Substitutions in an antibody Fv against a phage protein

The target was a phage protein from Gammaproteobacteria.

Target sequence: MTDQQDDFMTEETLIETVKNQIEDGSPVAVKETLMRLVMTGNPREDAIEMMACALAVEVFDVMKNGAEFNQKRYKENLESLPDMSFMGDE

Starting Fv, with the heavy (HC) and light (LC) chains each numbered sequentially: VH: EVQLVESGGGLVQPGRSLRLSCAASGFTVSDSTMHWVRQVPGKGLEWVSGIRRLTGYTGYVKSVKGRFTISRDNAKNSLYLQMNSLRAEDTALYYCVKYEFLVDSSYLSDSWGQGTLVTVSS VL: DIQMTQSPSTLSASVGDRVTITCRASQSISNSLAWYQQKPGKAPKFLIYKASKLQRGTPSRFSGSGDGTEFSLTISSLQPDDFATYYCLEYLIYPLTFGQGTKVEIK

Backbone model:
Amino acid sequence: MTDQQDDFMTEETLIETVKNQIEDGSPVAVKETLMRLVMTGNPREDAIEMMACALAVEVFDVMKNGAEFNQKRYKENLESLPDMSFMGDE
Amino acid sequence: EVQLVESGGGLVQPGRSLRLSCAASGFTVSDSTMHWVRQVPGKGLEWVSGIRRLTGYTGYVKSVKGRFTISRDNAKNSLYLQMNSLRAEDTALYYCVKYEFLVDSSYLSDSWGQGTLVTVSS
Amino acid sequence: DIQMTQSPSTLSASVGDRVTITCRASQSISNSLAWYQQKPGKAPKFLIYKASKLQRGTPSRFSGSGDGTEFSLTISSLQPDDFATYYCLEYLIYPLTFGQGTKVEIK
Repeated sequence: MTDQQDDFMTEETLIETVKNQIEDGSPVAVKETLMRLVMTGNPREDAIEMMACALAVEVFDVMKNGAEFNQKRYKENLESLPDMSFMGDE
Repeated sequence: EVQLVESGGGLVQPGRSLRLSCAASGFTVSDSTMHWVRQVPGKGLEWVSGIRRLTGYTGYVKSVKGRFTISRDNAKNSLYLQMNSLRAEDTALYYCVKYEFLVDSSYLSDSWGQGTLVTVSS
Repeated sequence: DIQMTQSPSTLSASVGDRVTITCRASQSISNSLAWYQQKPGKAPKFLIYKASKLQRGTPSRFSGSGDGTEFSLTISSLQPDDFATYYCLEYLIYPLTFGQGTKVEIK
């Protein structure tokens, strides 16, 4: 029988990861998204939390479904913010 | 002021169910990551379950997965733990815990209730 | 799941002593480690997060160190108020995992 794993990252870890991506400038879409969200009226903290939700989709998919991190989907979800409809079942 | 008040504990027979409640005040329950942590007499702390603020995703320690369900009711500002198919090993003091995380400073803090005792015995 | 191994289980020390408690993680948790203090009959109190950052209200005699798999909590000069059980907690990945605890006894 194959063991099942329910592990997934905490919110603190997701947010720290986004902050590191901003600091590193990689992927570029993260820093661009932060700038756009702030310039369009979202507080910086809210912008970072929204970006952490986009990251969570990828991390959840990797950890729960055995998928590979989908850089294109991450970029597309970041670009859709503040629209959070990607937080559905997928 | 943040306050968390647990209730619903008691003595139950193995195989039965209980629902624990945690009434929150001083904050909106959906604005925070919330956990249940238990402490078995004579033993240490064990994280049981959590519901994430950002995504609403839930998680469980392996020993309770499939038997326990965490939920929240924003209208009643309450957190719940539905405990089915209870076993003697589930006997513990159950704490409701609020996590606070401040994004810019990475400051982490928490608030704990007083706990509610669950005793599972024949 | 990540396993947290805490040592020692019990530690006896005098007021003024330097006390060190250690935790080892079964895999790297980077710096996603917290320390809690619990006194009998009370809920745990949060002391340290991010391995080394003091929670507001934590006395400066407490310090945390470590990264990866090896962590320690140090009390530089033990005070009567520090008699308690201490737990580490990893918070990198769910399920969250506490160490089994270290009871610090005065004397």

All structures and changes in binding were computed predictions, not measurements.

The first variant combined HC L54S and LC P95A. HC L54 had rested against target E11 and E49, while LC P95 only grazed target D7. Following these substitutions, the binder was predicted to bind far less tightly, and the starting design remained the template. No reliable pose emerged, so the new contacts were unknown. Losing either leucine's bulk or proline's rigidity could have been responsible.

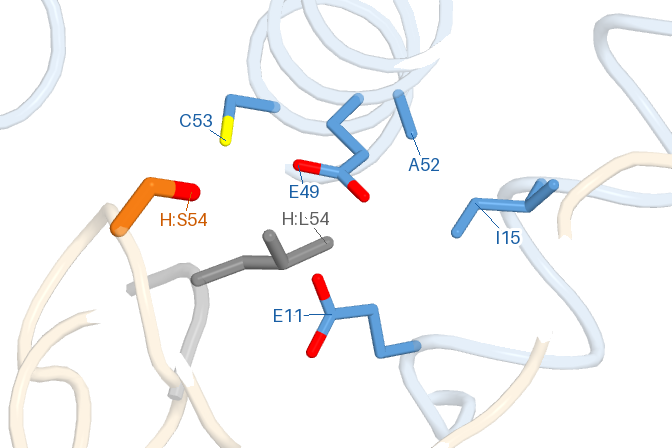
HC L54S near target E11, I15 and E49, with the old side chain gray, the new one orange and target residues blue. Dashes in these pictures mark polar contacts in a single prediction; a bond that most other predictions lack is treated as absent in the text.

Next came HC R52E and HC S105T. HC R52 had touched target F8 and formed a salt bridge with E11, and HC S105 had brushed target K19. Carrying both, the binder was predicted to attach far more firmly, and it became the template. HC T105 stayed peripheral. HC E52 hydrogen-bonded to the backbone of target E11 despite nearby negative charges, and HC R53 took over the salt bridge. Removing one of two adjacent arginines may have let the other pair more favorably.

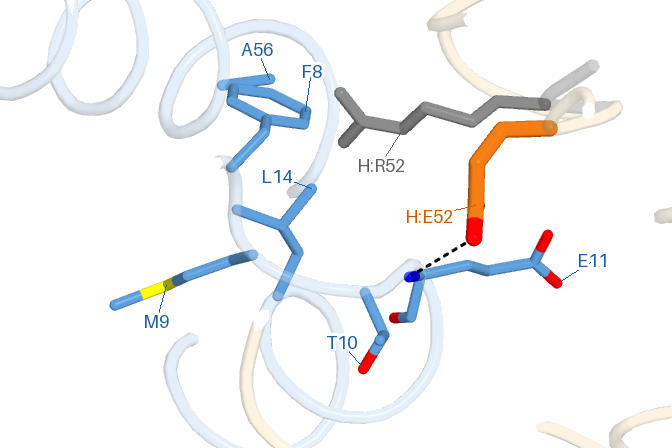
HC R52E near target F8, T10 and E11.

HC T33S was paired with HC V103S. The threonine had hydrogen-bonded to target E11. The valine had sat against target I15, E45, I48 and E49, with its backbone bonded to K19. The pair was predicted to be detrimental to binding and was dropped. HC S33 kept its bond, while HC S103 added hydrogen bonds but lost target I48, suggesting that polar contacts did not replace nonpolar packing there.

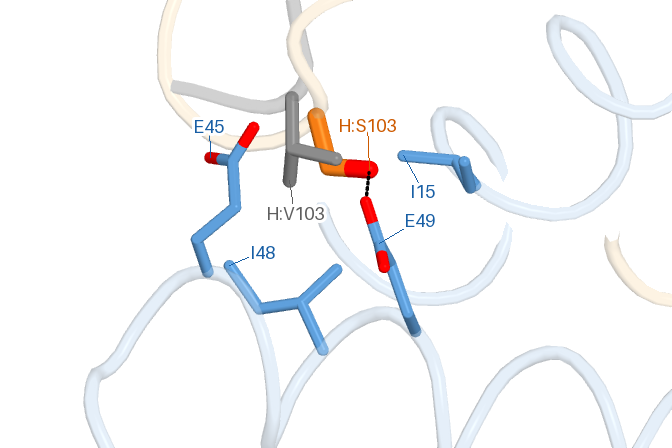
HC V103S near target I15, E45, I48 and E49.

The following variant carried HC L54W and HC F101L. HC L54 had contacted target E11, I15 and E49, and HC F101 had lain against target E12 and I15. The computed call was far worse, so the template stood. Both replacements kept those partners, with the tryptophan also reaching target A52 and C53 and the leucine reaching E11. The contacts did not explain the drop, though tryptophan may have been too bulky.

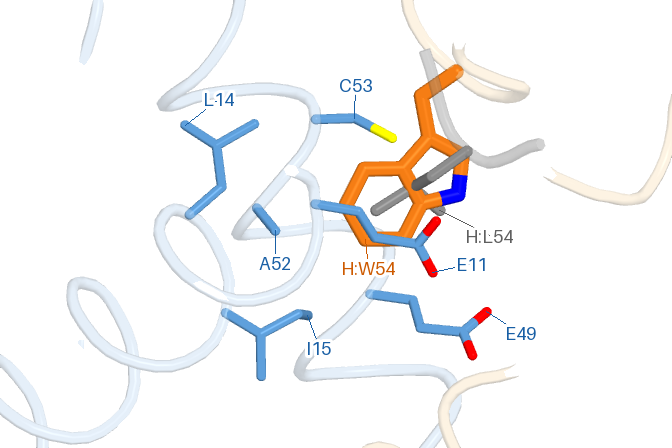
HC L54W near target E11, I15, E49, A52 and C53.

HC G59L, HC V103F and LC L92S were tried together. The glycine had made no lasting contact, the valine had occupied the patch around target I15 and I48, and the leucine had touched target T13. In the model they sharply reduced binding, and none was kept. HC L59 reached target F8, but HC F103 lost target E49 and the backbone bond to K19. LC S92 retained its backbone bonds without packing against target T13. Poorer fit at either of the last two sites was plausible.

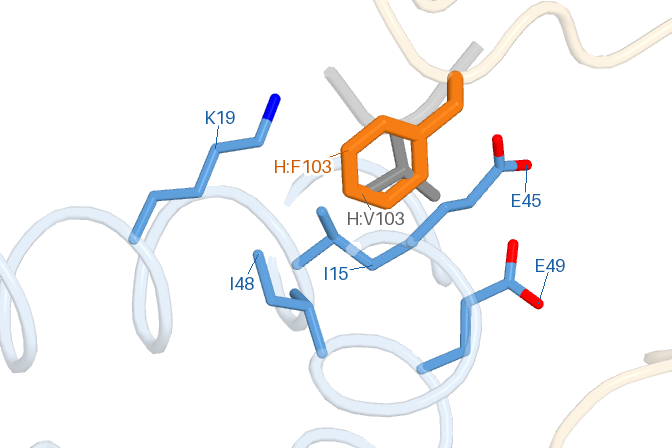
HC V103F near target I15, K19, E45 and I48.

Another variant joined HC L54P with HC D104E. The leucine had spanned target E11, I15 and E49, while the aspartate lay near target E45 and bonded to K19 through its backbone. This binder was expected to bind far less tightly and was set aside. HC E104 formed a salt bridge with target R44, but HC P54 touched only target E11. Lost packing or a distorted loop probably outweighed the new charge pair.

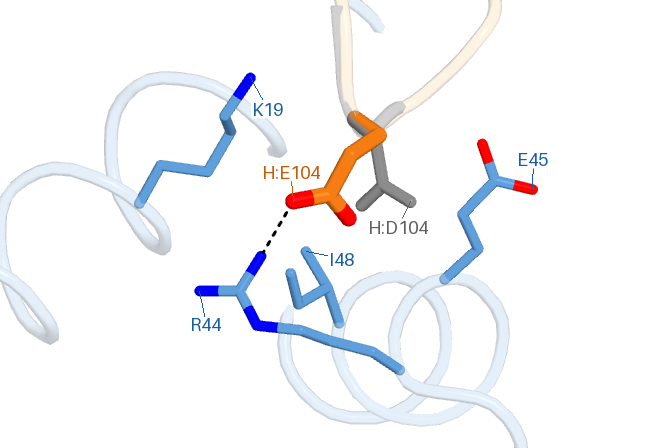
HC D104E near target K19, R44 and E45.

HC V103L was combined with LC I93A. The valine had nestled by target I15 and I48, and the isoleucine against target F8. With both, the binder was predicted to attach far less firmly, leaving the template unchanged. HC L103 kept all of valine's partners, while LC A93 traded target F8 for M9. Either a subtle misfit of leucine or the loss of isoleucine's bulk could have explained this.

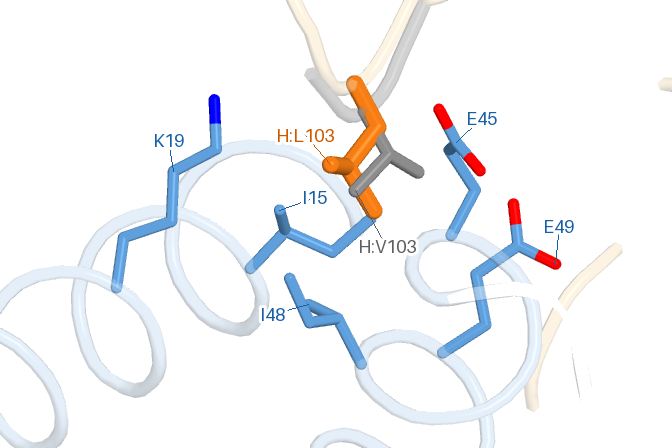
HC V103L near target I15, K19, E45, I48 and E49.

HC G56R and HC Y99R replaced two residues that had no persistent contact with the target. Together they were predicted to be beneficial for binding, and this variant became the template. HC R99 formed a salt bridge with target E12, while HC R56 still engaged nothing steadily. The bridge was the likelier cause, although extra positive charge in general may have suited this acidic target.

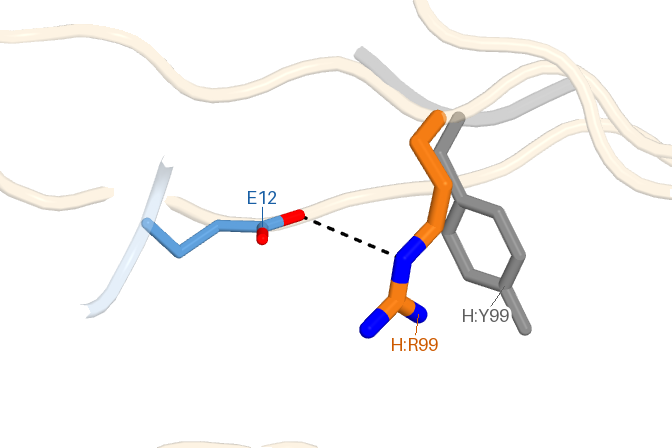
HC Y99R near target E12.

Then came HC Y57T and LC Y91F. The HC tyrosine had leaned on target F8, and the LC tyrosine's backbone had bonded to target T10 and T13. The predicted call was no real difference, and the template was retained. HC T57 still touched target F8, while LC F91 kept the bond to T10, lost that to T13 and met E12. Neither tyrosine appeared essential.

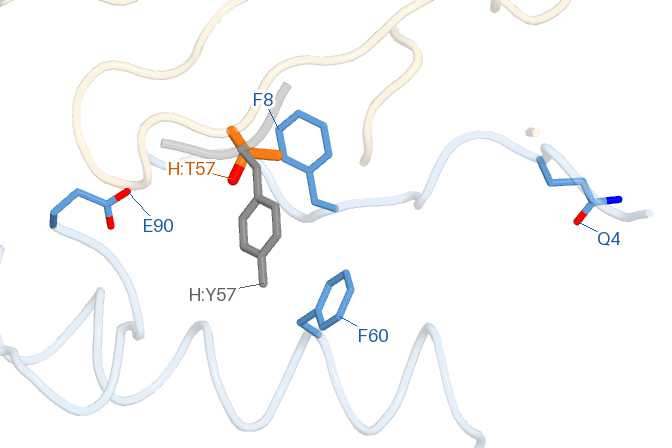
HC Y57T near target F8 and F60.

HC R53N was tested with LC P95R. The arginine had formed salt bridges with target E11 and E49, and the proline had skimmed target D6 and D7. Their computed effect was to cut binding steeply, so both were discarded. HC N53 offered only a backbone bond to target E11. LC R95 bridged to target D7 and bonded to the D6 backbone, which apparently could not make up for the lost salt bridges or proline's constraint on the loop.

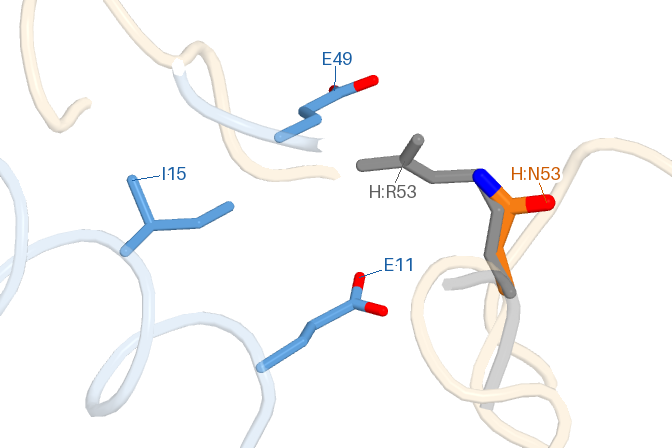
HC R53N near target E11, I15 and E49.

The adjacent substitutions HC R56P and HC Y57F followed. The arginine had lacked a steady partner, and the tyrosine had touched target F8. Following them, the binder was predicted to bind about as tightly as the template, which stayed in place. HC P56 reached target M87, and HC F57 met target D6 and F8. This suggested that HC R56 was dispensable.

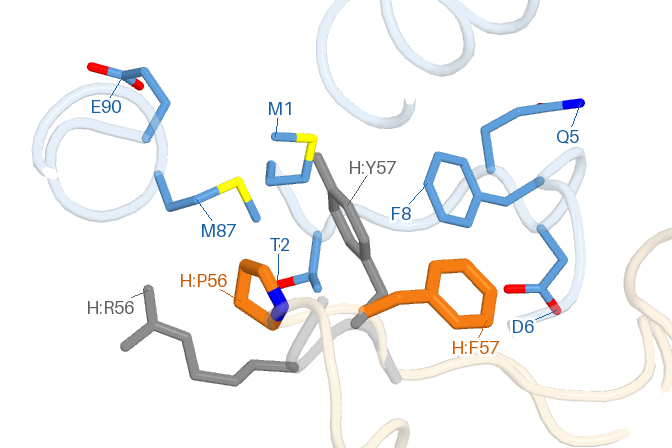
HC R56P and HC Y57F near target D6, F8 and M87.

The next variant carried HC E52R and HC V103W. The glutamate had touched target T10 and bonded to the E11 backbone, and the valine had covered target I15, E45, I48 and E49. The binder was modelled as attaching far less firmly and was not kept. HC R52 lost the backbone bond, and HC R53 lost its bridge to target E11. HC W103 shifted toward target R44, leaving I15 and E49. Either disruption might have sufficed.

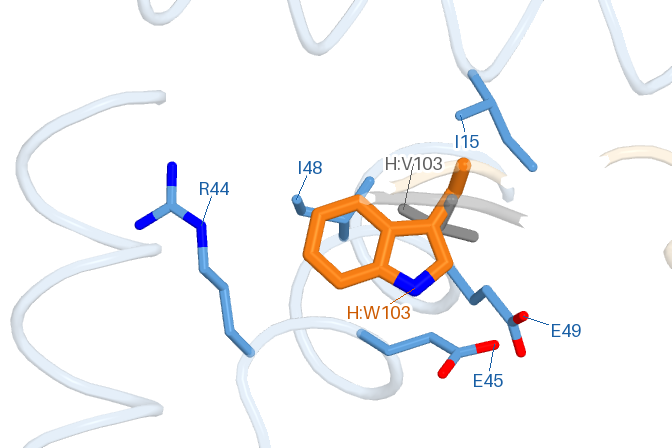
HC V103W near target I15, R44, E45, I48 and E49.

HC E52R was also paired with HC R56S, replacing the glutamate bonded to target E11 and an arginine without lasting contacts. The pair was predicted to be strongly detrimental, and the template held. HC S56 found no partner, HC R52 touched only target F8, and HC R53 again lost its bridge to target E11. Since HC position 56 had tolerated proline, the arginine at 52 was the likelier cause.

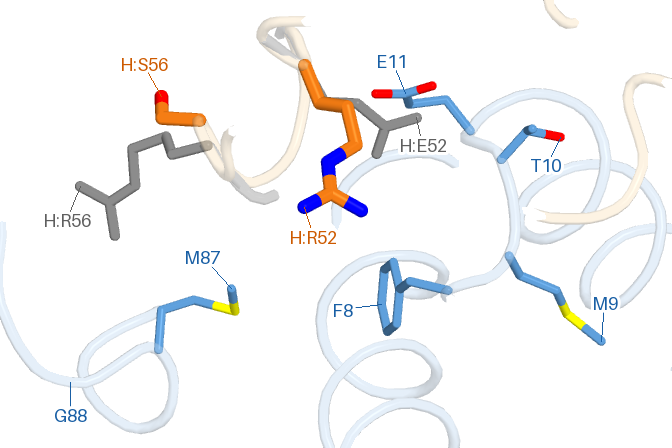
HC E52R and HC R56S near target F8, T10, E11 and M87.

HC T33H came with HC V103E. The threonine had hydrogen-bonded to target E11, and the valine had lain among target I15, E45, I48 and E49. The modelled call was far worse, and neither was adopted. HC H33 kept the hydrogen bond. HC E103 formed a salt bridge with target K19 but left E49, and HC D104 lost its bond to target K19. A carboxylate probably fitted poorly beside target I48 and the acidic E45.

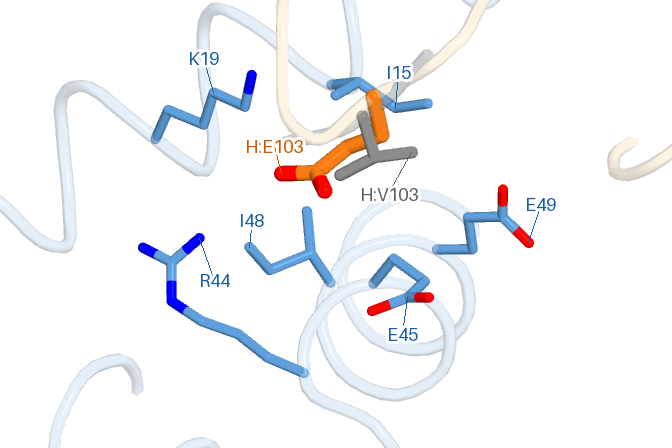
HC V103E near target I15, K19, E45 and I48.

HC L54I, LC Y91H and LC Y94V were introduced together. HC L54 had contacted target E11, I15, E49 and C53. LC Y91 had made backbone bonds to target T10 and T13, and LC Y94 had touched target F8 and T10. In the prediction they boosted binding, and this variant became the template. HC I54 kept the same packing partners, LC H91 gained a hydrogen bond to target E12, and LC V94 preserved the backbone pairing with target F8. The histidine's bond or a snugger isoleucine may have helped, but neither was isolated.

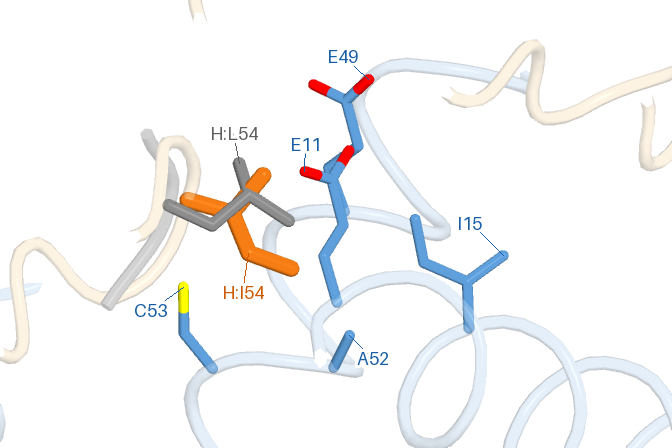
HC L54I near target E11, I15, E49 and C53.

HC V103K was combined with the reversion LC V94Y. The HC valine had packed around target I15 and I48, and the LC valine against target F8. With these, the binder was predicted to bind far less tightly, and the template remained. LC Y94 added contacts with target M9 and T10. HC K103 bridged to target D46 and E49 but abandoned I15 and I48, again suggesting that charge pairs could not replace valine's fit.

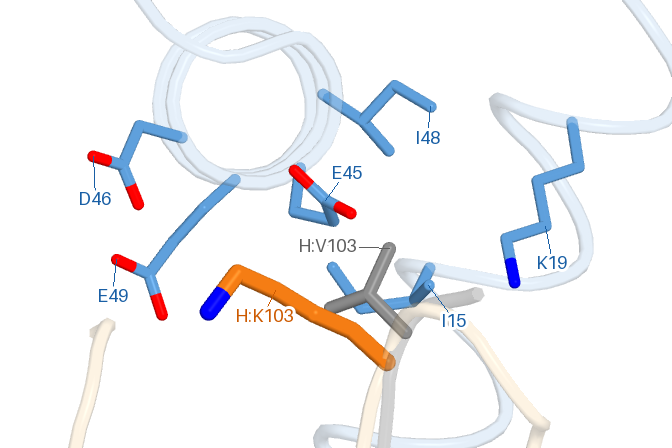
HC V103K near target I15, D46, I48 and E49.

The best design carried HC R52E, L54I, G56R, Y99R and S105T with LC Y91H and Y94V. It had a confidently modelled interface and was predicted to bind far better than the starting Fv.

Final sequence: VH: EVQLVESGGGLVQPGRSLRLSCAASGFTVSDSTMHWVRQVPGKGLEWVSGIERITRYTGYVKSVKGRFTISRDNAKNSLYLQMNSLRAEDTALYYCVKREFLVDTSYLSDSWGQGTLVTVSS VL: DIQMTQSPSTLSASVGDRVTITCRASQSISNSLAWYQQKPGKAPKFLIYKASKLQRGTPSRFSGSGDGTEFSLTISSLQPDDFATYYCLEHLIVPLTFGQGTKVEIK

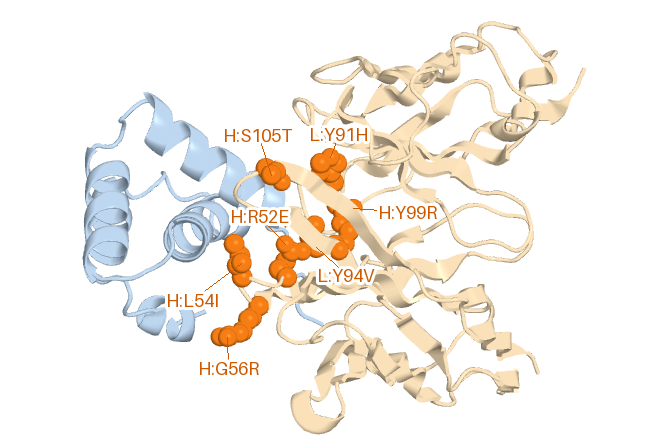
The final complex, with the target pale blue, the binder pale orange and the substituted side chains as orange spheres.

Overall, the predictions favored compact aliphatic side chains against the target's helices: isoleucine or leucine at HC 54 by target I15 and C53, and valine at HC 103 by target I15 and I48. Every variant replacing that valine fared worse, whether with a polar, charged or larger residue, though each carried other substitutions too.

Around the target's acidic residues, the predictions favored arginine at HC 53 for E11 and E49, and arginine at HC 99 and histidine at LC 91 for E12. Positive charge did not suit every site, as glutamate was preferred at HC 52. Backbone bonds from LC 91, 92 and 94 held the target loop at F8 and T10, while HC 56 and 57 appeared tolerant. The choices to avoid were arginine at HC 52, serine, proline or tryptophan at HC 54, and new salt bridges gained at the expense of close nonpolar packing.